The target here is a Barstar (barnase inhibitor) domain-containing protein from Pseudomonadota, and the sequence shown may be only one domain of it. Barstar itself is known as the tight natural inhibitor of the ribonuclease barnase. The binder is a nanobody, a single antibody domain that makes contact mainly through three loops, CDR1, CDR2 and CDR3. Both chains are numbered straight along the sequence shown, not by an antibody scheme.

Target sequence: MNFRYLNERPHVFLDEVFFVQVDPGITDKTDLFNFYYRAMWFPGYFGFNWDAMYDFLCDISWIKKRRILIIHNGLPGMEVNDMGKYFSVLNDVCDSWNGKNHSLHDFQVYFDFTDKDVVEKFIVRK

Starting binder sequence: QVQLQESGGGLVQPGGSLRLSCAASGSISSLAQVGWYRQAPGKQREQVATILISGLELYADSVKGRFTISRDNAKNTVYLQMNSLKPEDTAVYYCNAAKFLKGGRIEESWGQGTQVTVSS

In silico complex, binder last:
């Protein structure tokens, strides 16, 4: 399983981590793409589409911190197809980082434990 | 914009303890994060501890095991319990909060700071 769940309050050390808190107030994919563009400092040639999001999240060479944490406290309220694409992209990005030898980053995605069944239902349909 | 007021700073001997408080003018339960930075004379401001909306706690390596961040959402207050204090912890401590804005923008709020001095 590529996703982790916040059912305890683990301690994380700031010195080694670049963290992104995904705004649960996001309601459409354009807002999501703008959010990631700003929060992760995506280069200006980002294409604002799902393929670009996958490619940029598999790269992250512009960020020096080894650990990249993507944290969801509540899910974005996007329509079902876009939620499915979002989870699929994140899952595929995790697979990409896990398949690398000597990877630049340790890429981790967290969700609220109360969202586990919803999130896993989307990735099983993949 | 949330207003933040720190308290609890002071002079303490090495090995001592202090508890900092940060009172917020509004709800902290909806903020993306609330936390503490510090700045010693002649040094860059550094993040010390933060608590995220999820409850996840993040700490600088230099304070691990000695400092604990906590929050009381009913009182709109965030605390930093500082134990086993060292002279290196001497700094002005600032409370910081971040609120989500549309399109991935962030609105930051800063307190005025409270001095912590660790000296024999």
């Amino acid at each position: 399983m590529n996703f982790r769940y916040l059912n305890e309050r683990p301690h994380v050390f700031l010195d080694e981590v670049f963290f992104v808190q995904v705004d649960p107030g996001i309601t459409d994919k354009t807002d999501l793409f703008n959010f990631y563009y700003r929060a992760m400092w995506f280069p200006g040639y980002f294409g604002f589409n799902w393929d670009a999001m996958y490619d940029f999240l598999c790269d992250i060479s512009w960020i020096k911190k080894r650990r990249i944490l993507i944290i969801h406290n509540g899910l974005p309220g996007m329509e079902v197809n876009d939620m499915g694409k979002y989870f699929s992209v994140l899952n595929d990005v995790c697979d990409s980082w896990n398949g690398k030898n000597h990877s630049l980053h340790d890429f981790q995605v967290y969700f609220d434990f109360t969202d586990k069944d919803v999130v896993e239902k989307f990735i099983v349909r993949k | 914009q949330v207003q933040l007021q720190e308290s609890g700073g002071g002079l303490v001997q090495p090995g001592g303890s202090l508890r900092l408080s940060c009172a917020a003018s509004g709800s902290i339960s909806s903020l993306a994060q609330v936390g503490w930075y510090r700045q010693a004379p002649g040094k860059q401001r550094e993040q010390v501890a933060t608590i995220l909306i999820s409850g996840l706690e993040l700490y600088a390596d230099s304070v691990k095991g000695r400092f604990t961040i906590s929050r009381d959402n009913a009182k709109n207050t965030v605390y930093l319990q500082m134990n086993s204090l060292k002279p290196e912890d001497t700094a002005v401590y600032y409370c910081n909060a971040a609120k989500f804005l549309k399109g991935g923008r962030i609105e930051e709020s800063w307190g005025q700071g409270t001095q912590v001095t660790v000296s024999s």

Structures and binding outcomes alike are computed predictions, not measurements, so whether any of these designs really binds is unknown.

In the starting model, the binder covers a mostly greasy patch of the target, edged with charge. CDR2 does much of the work: L52 rests on target F19 and Q21, L58 on V12, L14 and F19, and L56 on P10, while I53 and S54 touch N73. The backbone of Y59 pairs with that of target L14. In CDR1, the backbone of A32 hydrogen-bonds to Q21, and Q33 sits against F19. In CDR3, F100 nestles among Q21, D23, P24 and F35, while G103 and R105 meet R38. This is the first baseline. Each trial makes its swaps on the current baseline, and a design that is predicted to bind better replaces it. Try guessing each outcome from the swaps alone before reading on.

Trial 1 swaps E57→Q in CDR2 and G104→Q in CDR3. If E57→Q + G104→Q goes ahead, the baseline is predicted to remain the better binder of the target, by a wide margin, so it stays. E57 has no steady contact to lose, and G104 only grazes target F35 and R38. The model finds no reliable placement for either glutamine. The extra bulk at 104 may be hard to fit, though the pair can't be separated.

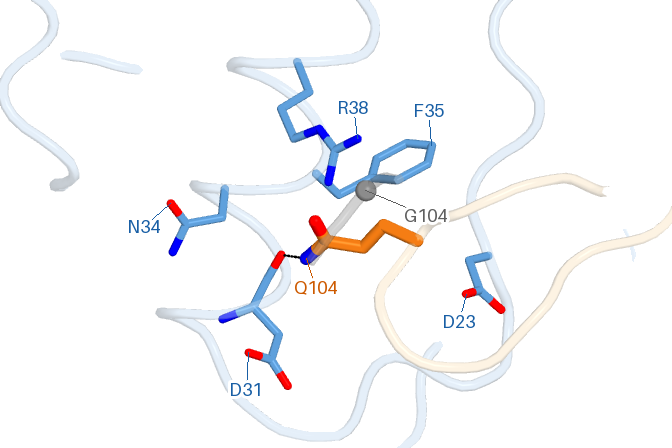
Trial 1, G104→Q near target D23, D31, N34, F35 and R38, with the old side chain gray, the new one orange and the target's residues blue. Only one of the repeated predictions is pictured each time, with dashes for its possible hydrogen bonds; the description keeps to bonds found in a majority of the models.

Trial 2 swaps L52→F in CDR2 and F100→L in CDR3. Engineered into the baseline, L52→F + F100→L is predicted to loosen binding to the target greatly, and the baseline stays. L52 covers target F19 and Q21; F100 covers Q21, D23, P24 and F35. Neither replacement gets a dependable position. Both remain greasy, so the problem may be size, with one side chain too large and the other too small.

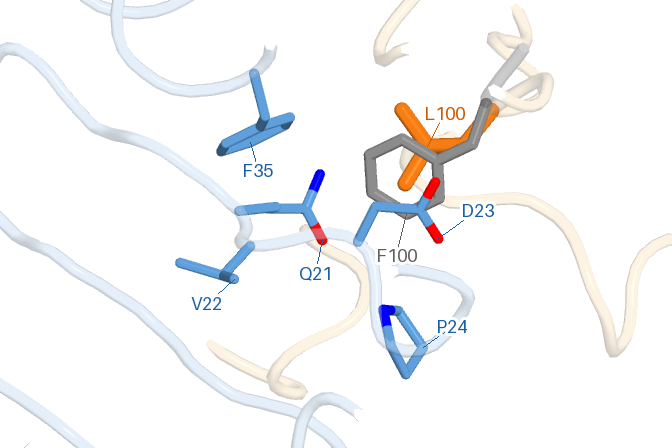
Trial 2, F100→L laid onto the earlier design's pose, near target Q21, V22, D23, P24 and F35.

Trial 3 swaps F100→K and G104→N, both in CDR3. Carrying F100→K + G104→N, the binder is predicted to bind far worse than the baseline, which is kept. F100 again gives up its place among Q21, D23, P24 and F35, and the model can't say where K100 or N104 settles. Lysine could in principle attract D23, but that apparently doesn't make up for the lost aromatic ring.

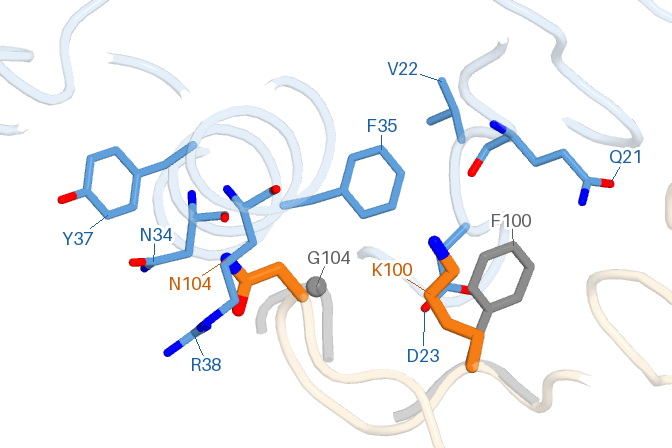
Trial 3, F100→K and G104→N laid onto the earlier design's pose, near target Q21, V22, D23, N34, F35, Y37 and R38.

Trial 4 swaps G55→S in CDR2 and F100→D in CDR3. The predicted binding call for G55→S + F100→D against the target is a loss, a plain one, and the baseline stays. G55 has only a light touch on target R9, while F100 has its full set of contacts. The new contacts are uncertain at both positions. Aspartate at 100 would bring a negative charge toward D23, also negative, which is a likely reason for the loss.

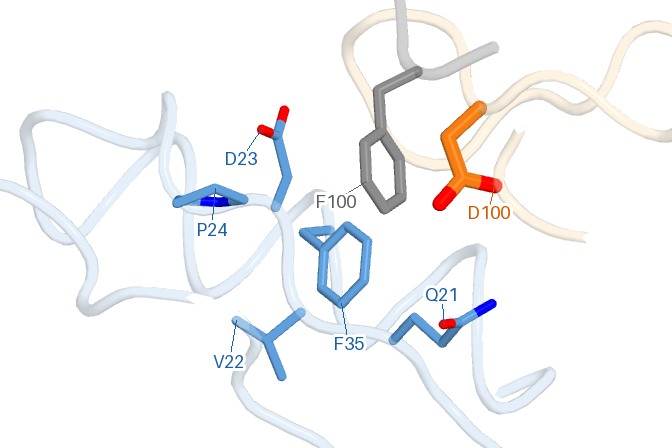
Trial 4, F100→D near target Q21, V22, D23, P24 and F35.

Trial 5 swaps L52→I and I53→E, side by side in CDR2. Basically, L52→I + I53→E pushes predicted binding sharply downward, and the baseline stays. L52 covers F19 and Q21; I53 touches N73 and hydrogen-bonds to Q21 through its backbone. None of this can be traced reliably in the variant. Glutamate's full charge may be poorly repaid beside the uncharged N73, but L52→I could share the blame.

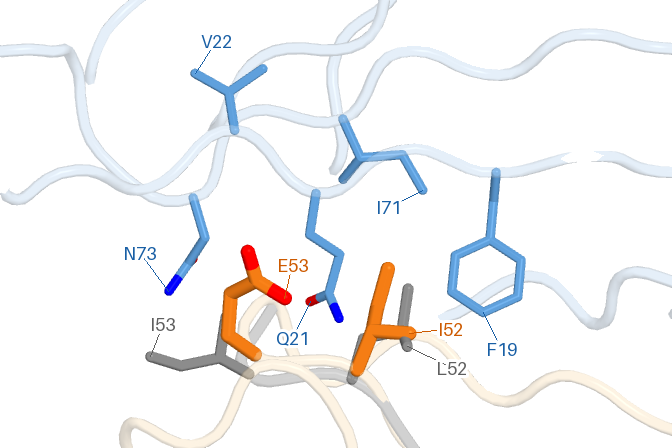
Trial 5, L52→I and I53→E laid onto the earlier design's pose, near target F19, Q21, V22, I71 and N73.

Trial 6 swaps S54→V in CDR2 and R105→W in CDR3. If S54→V + R105→W goes ahead, the baseline is predicted to be outperformed as a binder of the target, so this design becomes the new baseline. V54 keeps S54's contact with N73 and adds L6. W105 still sits on R38, as R105 did. Elsewhere, T50 now reaches F19 and the backbone of G104 bonds to R38, while L58 lets go of V12. One likely help is that an aromatic ring replaces a positive charge beside the positive R38.

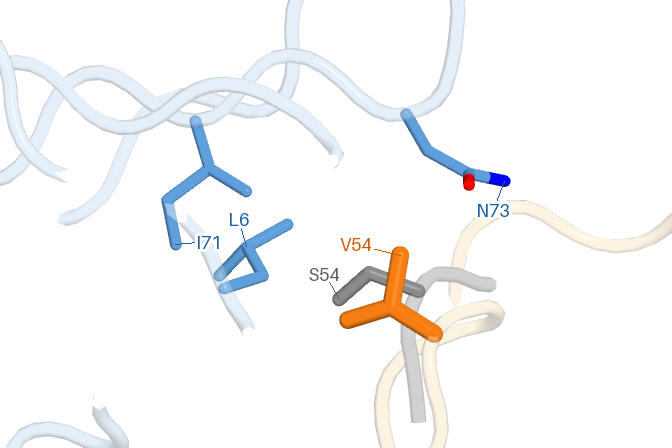
Trial 6, S54→V near target L6, I71 and N73.

Trial 7 swaps L56→Q in CDR2 and G104→V in CDR3. Engineered into the baseline, L56→Q + G104→V is predicted to loosen binding to the target greatly, and the baseline stays. L56 lies against R9 and P10, and G104 now has its backbone bond to R38. The model settles neither new side chain. Polar glutamine is probably a poorer partner for P10 than leucine, though valine at 104 may be at fault too.

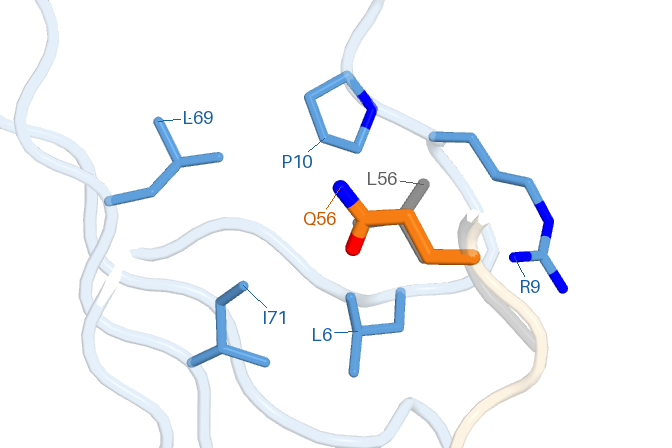
Trial 7, L56→Q laid onto the earlier design's pose, near target L6, R9, P10, L69 and I71.

Trial 8 swaps A32→I in CDR1, I53→Q in CDR2 and G104→S in CDR3. Carrying A32→I + I53→Q + G104→S, the binder is predicted to bind better than the baseline, and it takes over that role. I32 keeps the backbone bond to Q21. Q53 still touches N73 and now hydrogen-bonds to it. S104 trades the backbone bond to R38 for a hydrogen bond to D23, and also touches F35. L58 regains V12, while T50 loses F19, F100 loses Q21 and I106 loses F35. The new polar pairings are a plausible source of the gain, but the three swaps aren't separated.

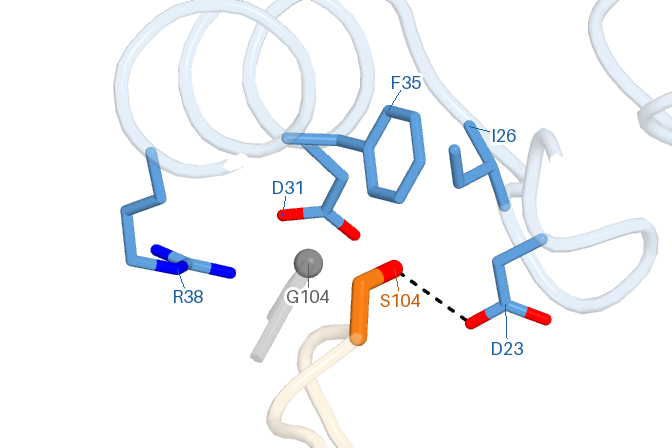
Trial 8, G104→S near target D23, I26, D31, F35 and R38.

Trial 9 swaps Y59→N in CDR2 and L101→I in CDR3. The predicted binding call for Y59→N + L101→I against the target is a gain, and the design becomes the baseline. Position 59 keeps its backbone pairing with L14 but loses the one with V12. Position 101 has no steady contact before or after. S104 recovers a backbone bond to R38 and drops F35. These mixed changes don't clearly explain the gain.

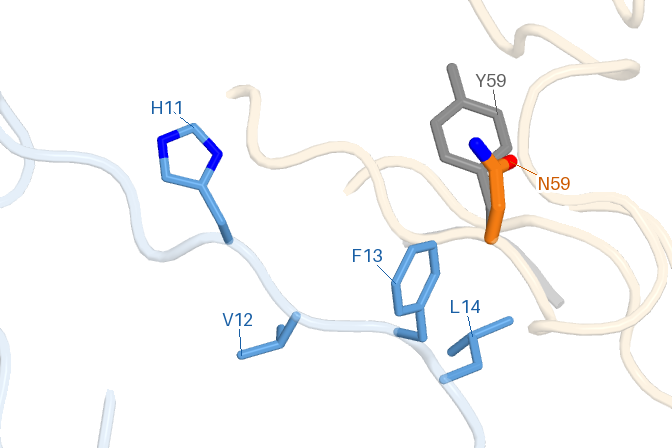
Trial 9, Y59→N near target H11, V12, F13 and L14.

Trial 10 swaps Q33→F in CDR1 and L52→D in CDR2. Basically, Q33→F + L52→D pushes predicted binding sharply downward, and the baseline stays. Q33 rests on F19 and hydrogen-bonds to Q21; L52 covers the same two residues. The variant's contacts here can't be pinned down. A charged aspartate facing the greasy F19 is a likely cost, while the effect of Q33→F alone remains unknown.

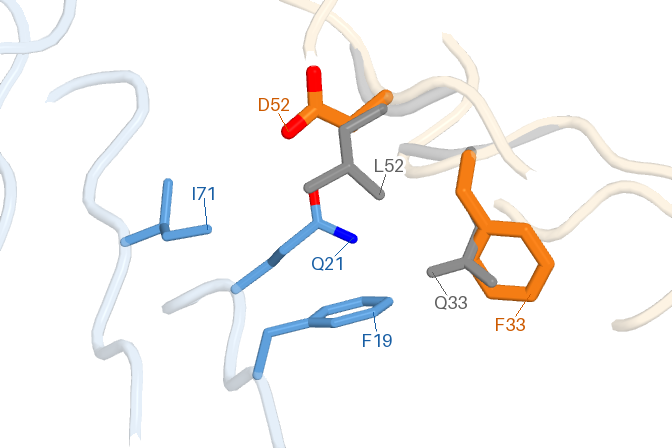
Trial 10, Q33→F and L52→D laid onto the earlier design's pose, near target F19, Q21 and I71.

Trial 11 swaps T50→Y in CDR2 and G103→I in CDR3. If T50→Y + G103→I goes ahead, the baseline is predicted to remain much the better binder of the target, so it stays. T50's faint contact with L14 and F19 disappears. G103 gives up its backbone bond to R38, and I103 presses on D31 instead. L56 gains V12 and S104 gains F35, but F100 loses V22 and the binder's D61 comes near E16, another negative charge. Greasy isoleucine against charged D31 looks like a poor exchange for the lost bond.

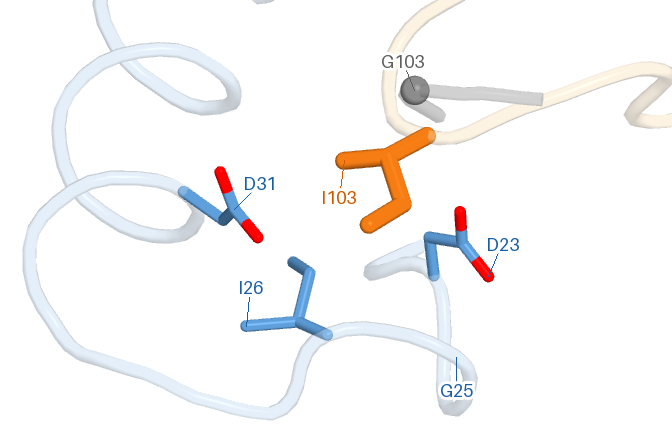
Trial 11, G103→I near target D23, G25, I26 and D31.

Trial 12 swaps G55→D in CDR2 and S104→L in CDR3. Engineered into the baseline, G55→D + S104→L is predicted to loosen binding to the target greatly, and the baseline stays. D55 keeps the backbone bond to R9 and adds side-chain contact with it. L104 touches D23, I26 and D31 but loses S104's bonds to D23 and R38. G103 also loses its bond to R38, and V54 loses I71. Leucine's side chain can't hydrogen-bond to D23, which probably contributes.

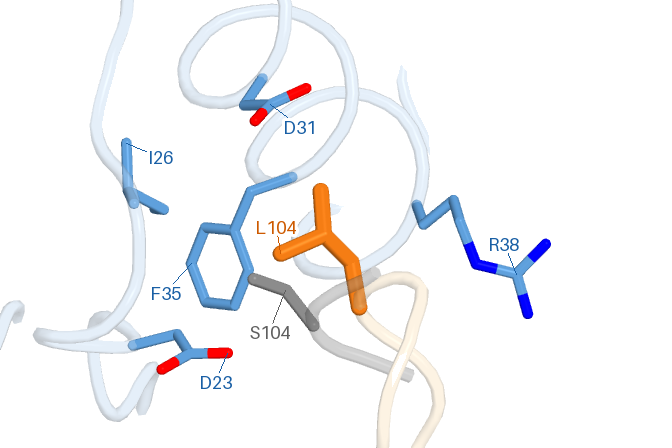
Trial 12, S104→L near target D23, I26, D31, F35 and R38.

Trial 13 swaps N59→V in CDR2 and K99→R in CDR3. Carrying N59→V + K99→R, the binder is predicted to bind better than the baseline, and it becomes the new one. V59 keeps the same backbone pairing with L14, and position 99 has no steady contact either way. The contacts therefore leave the gain unexplained.

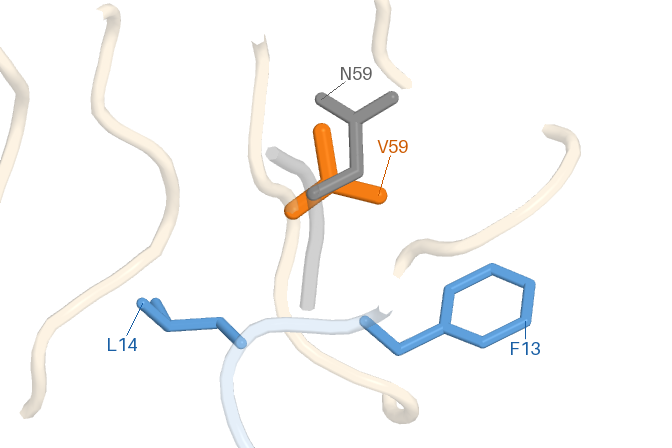
Trial 13, N59→V near target F13 and L14.

Trial 14 swaps V59→I in CDR2, with S104→K and W105→Q in CDR3. The predicted binding call for V59→I + S104→K + W105→Q against the target is a loss, a large one, and the baseline stays. At stake are the backbone pairing with L14, S104's bonds to D23 and R38, and W105's contact with R38. The model places none of the three new residues reliably. Glutamine has no aromatic ring to offer R38, which may matter, but the three swaps can't be told apart.

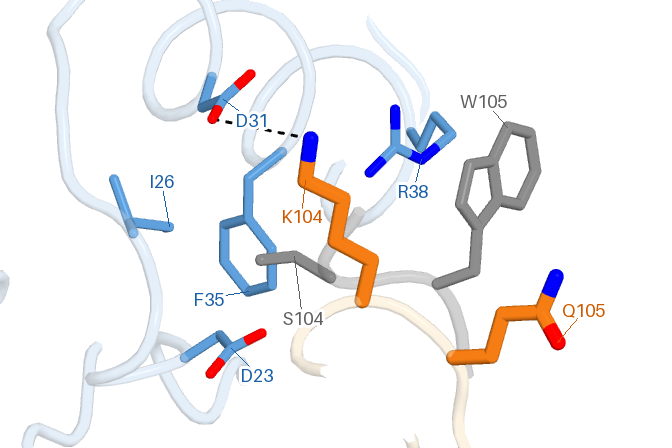
Trial 14, S104→K and W105→Q near target D23, I26, D31, F35 and R38.

Trial 15 swaps L52→V and L58→V in CDR2, with S104→T in CDR3. Basically, L52→V + L58→V + S104→T pushes predicted binding sharply downward, and the baseline stays. L52 covers F19 and Q21, L58 covers V12, L14 and F19, and S104 bonds to D23 and R38. No replacement has a trustworthy position. Valine is smaller than leucine, so the two may cover less of the greasy patch.

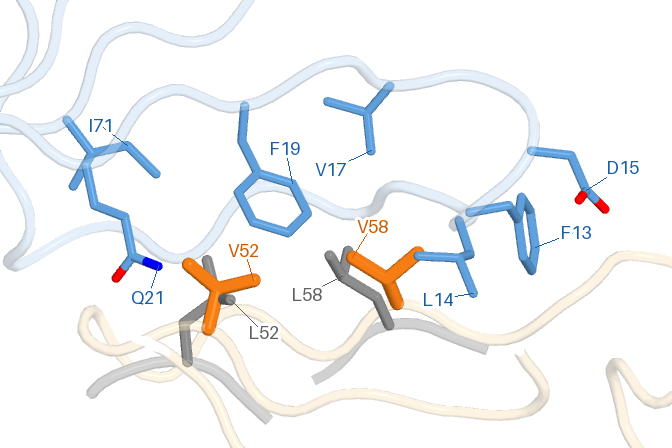
Trial 15, L58→V and L52→V laid onto the earlier design's pose, near target F13, L14, D15, V17, F19, Q21 and I71.

The design from trial 13 is therefore the overall best, and it is predicted to bind far better than the starting one.

Final binder sequence: QVQLQESGGGLVQPGGSLRLSCAASGSISSLIQVGWYRQAPGKQREQVATILQVGLELVADSVKGRFTISRDNAKNTVYLQMNSLKPEDTAVYYCNAARFIKGSWIEESWGQGTQVTVSS

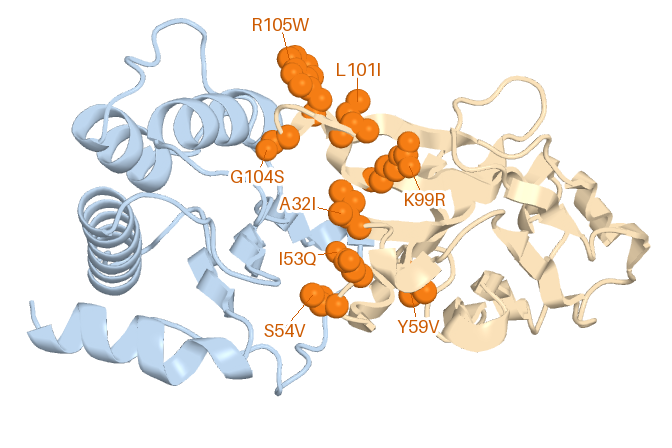
The whole final complex, with the target pale blue, the binder pale orange and the side chains that differ from the start as orange spheres.

What does this target want from a binder? The predictions favor a greasy CDR2 surface: L52 on F19 and Q21, L58 on V12, L14 and F19, L56 on P10, and V54 on L6, I71 and N73. Every replacement tried at 52, 56 or 58 comes with a predicted loss, though always alongside another swap. F100 looks equally worth keeping, since leucine, lysine and aspartate all appear in losing designs.

Around that core, the predictions favor polar or aromatic partners: Q53 for N73, Q33 for F19 and Q21, S104 for D23, and W105 for R38. Position 104 seems to suit something small and polar. Serine appears in a gain, while glutamine, asparagine, valine, leucine, lysine and threonine all appear in losses, none tested alone. G103 is best left as glycine, with its backbone bonded to R38. At 59, asparagine and then valine accompany gains that the contacts don't explain.

The things to avoid, on these predictions, are charge at 52 or 100, bulk at 104, and trading away the bonds to D23 and R38. Because every trial combines swaps, these are leads to test one at a time, not settled rules.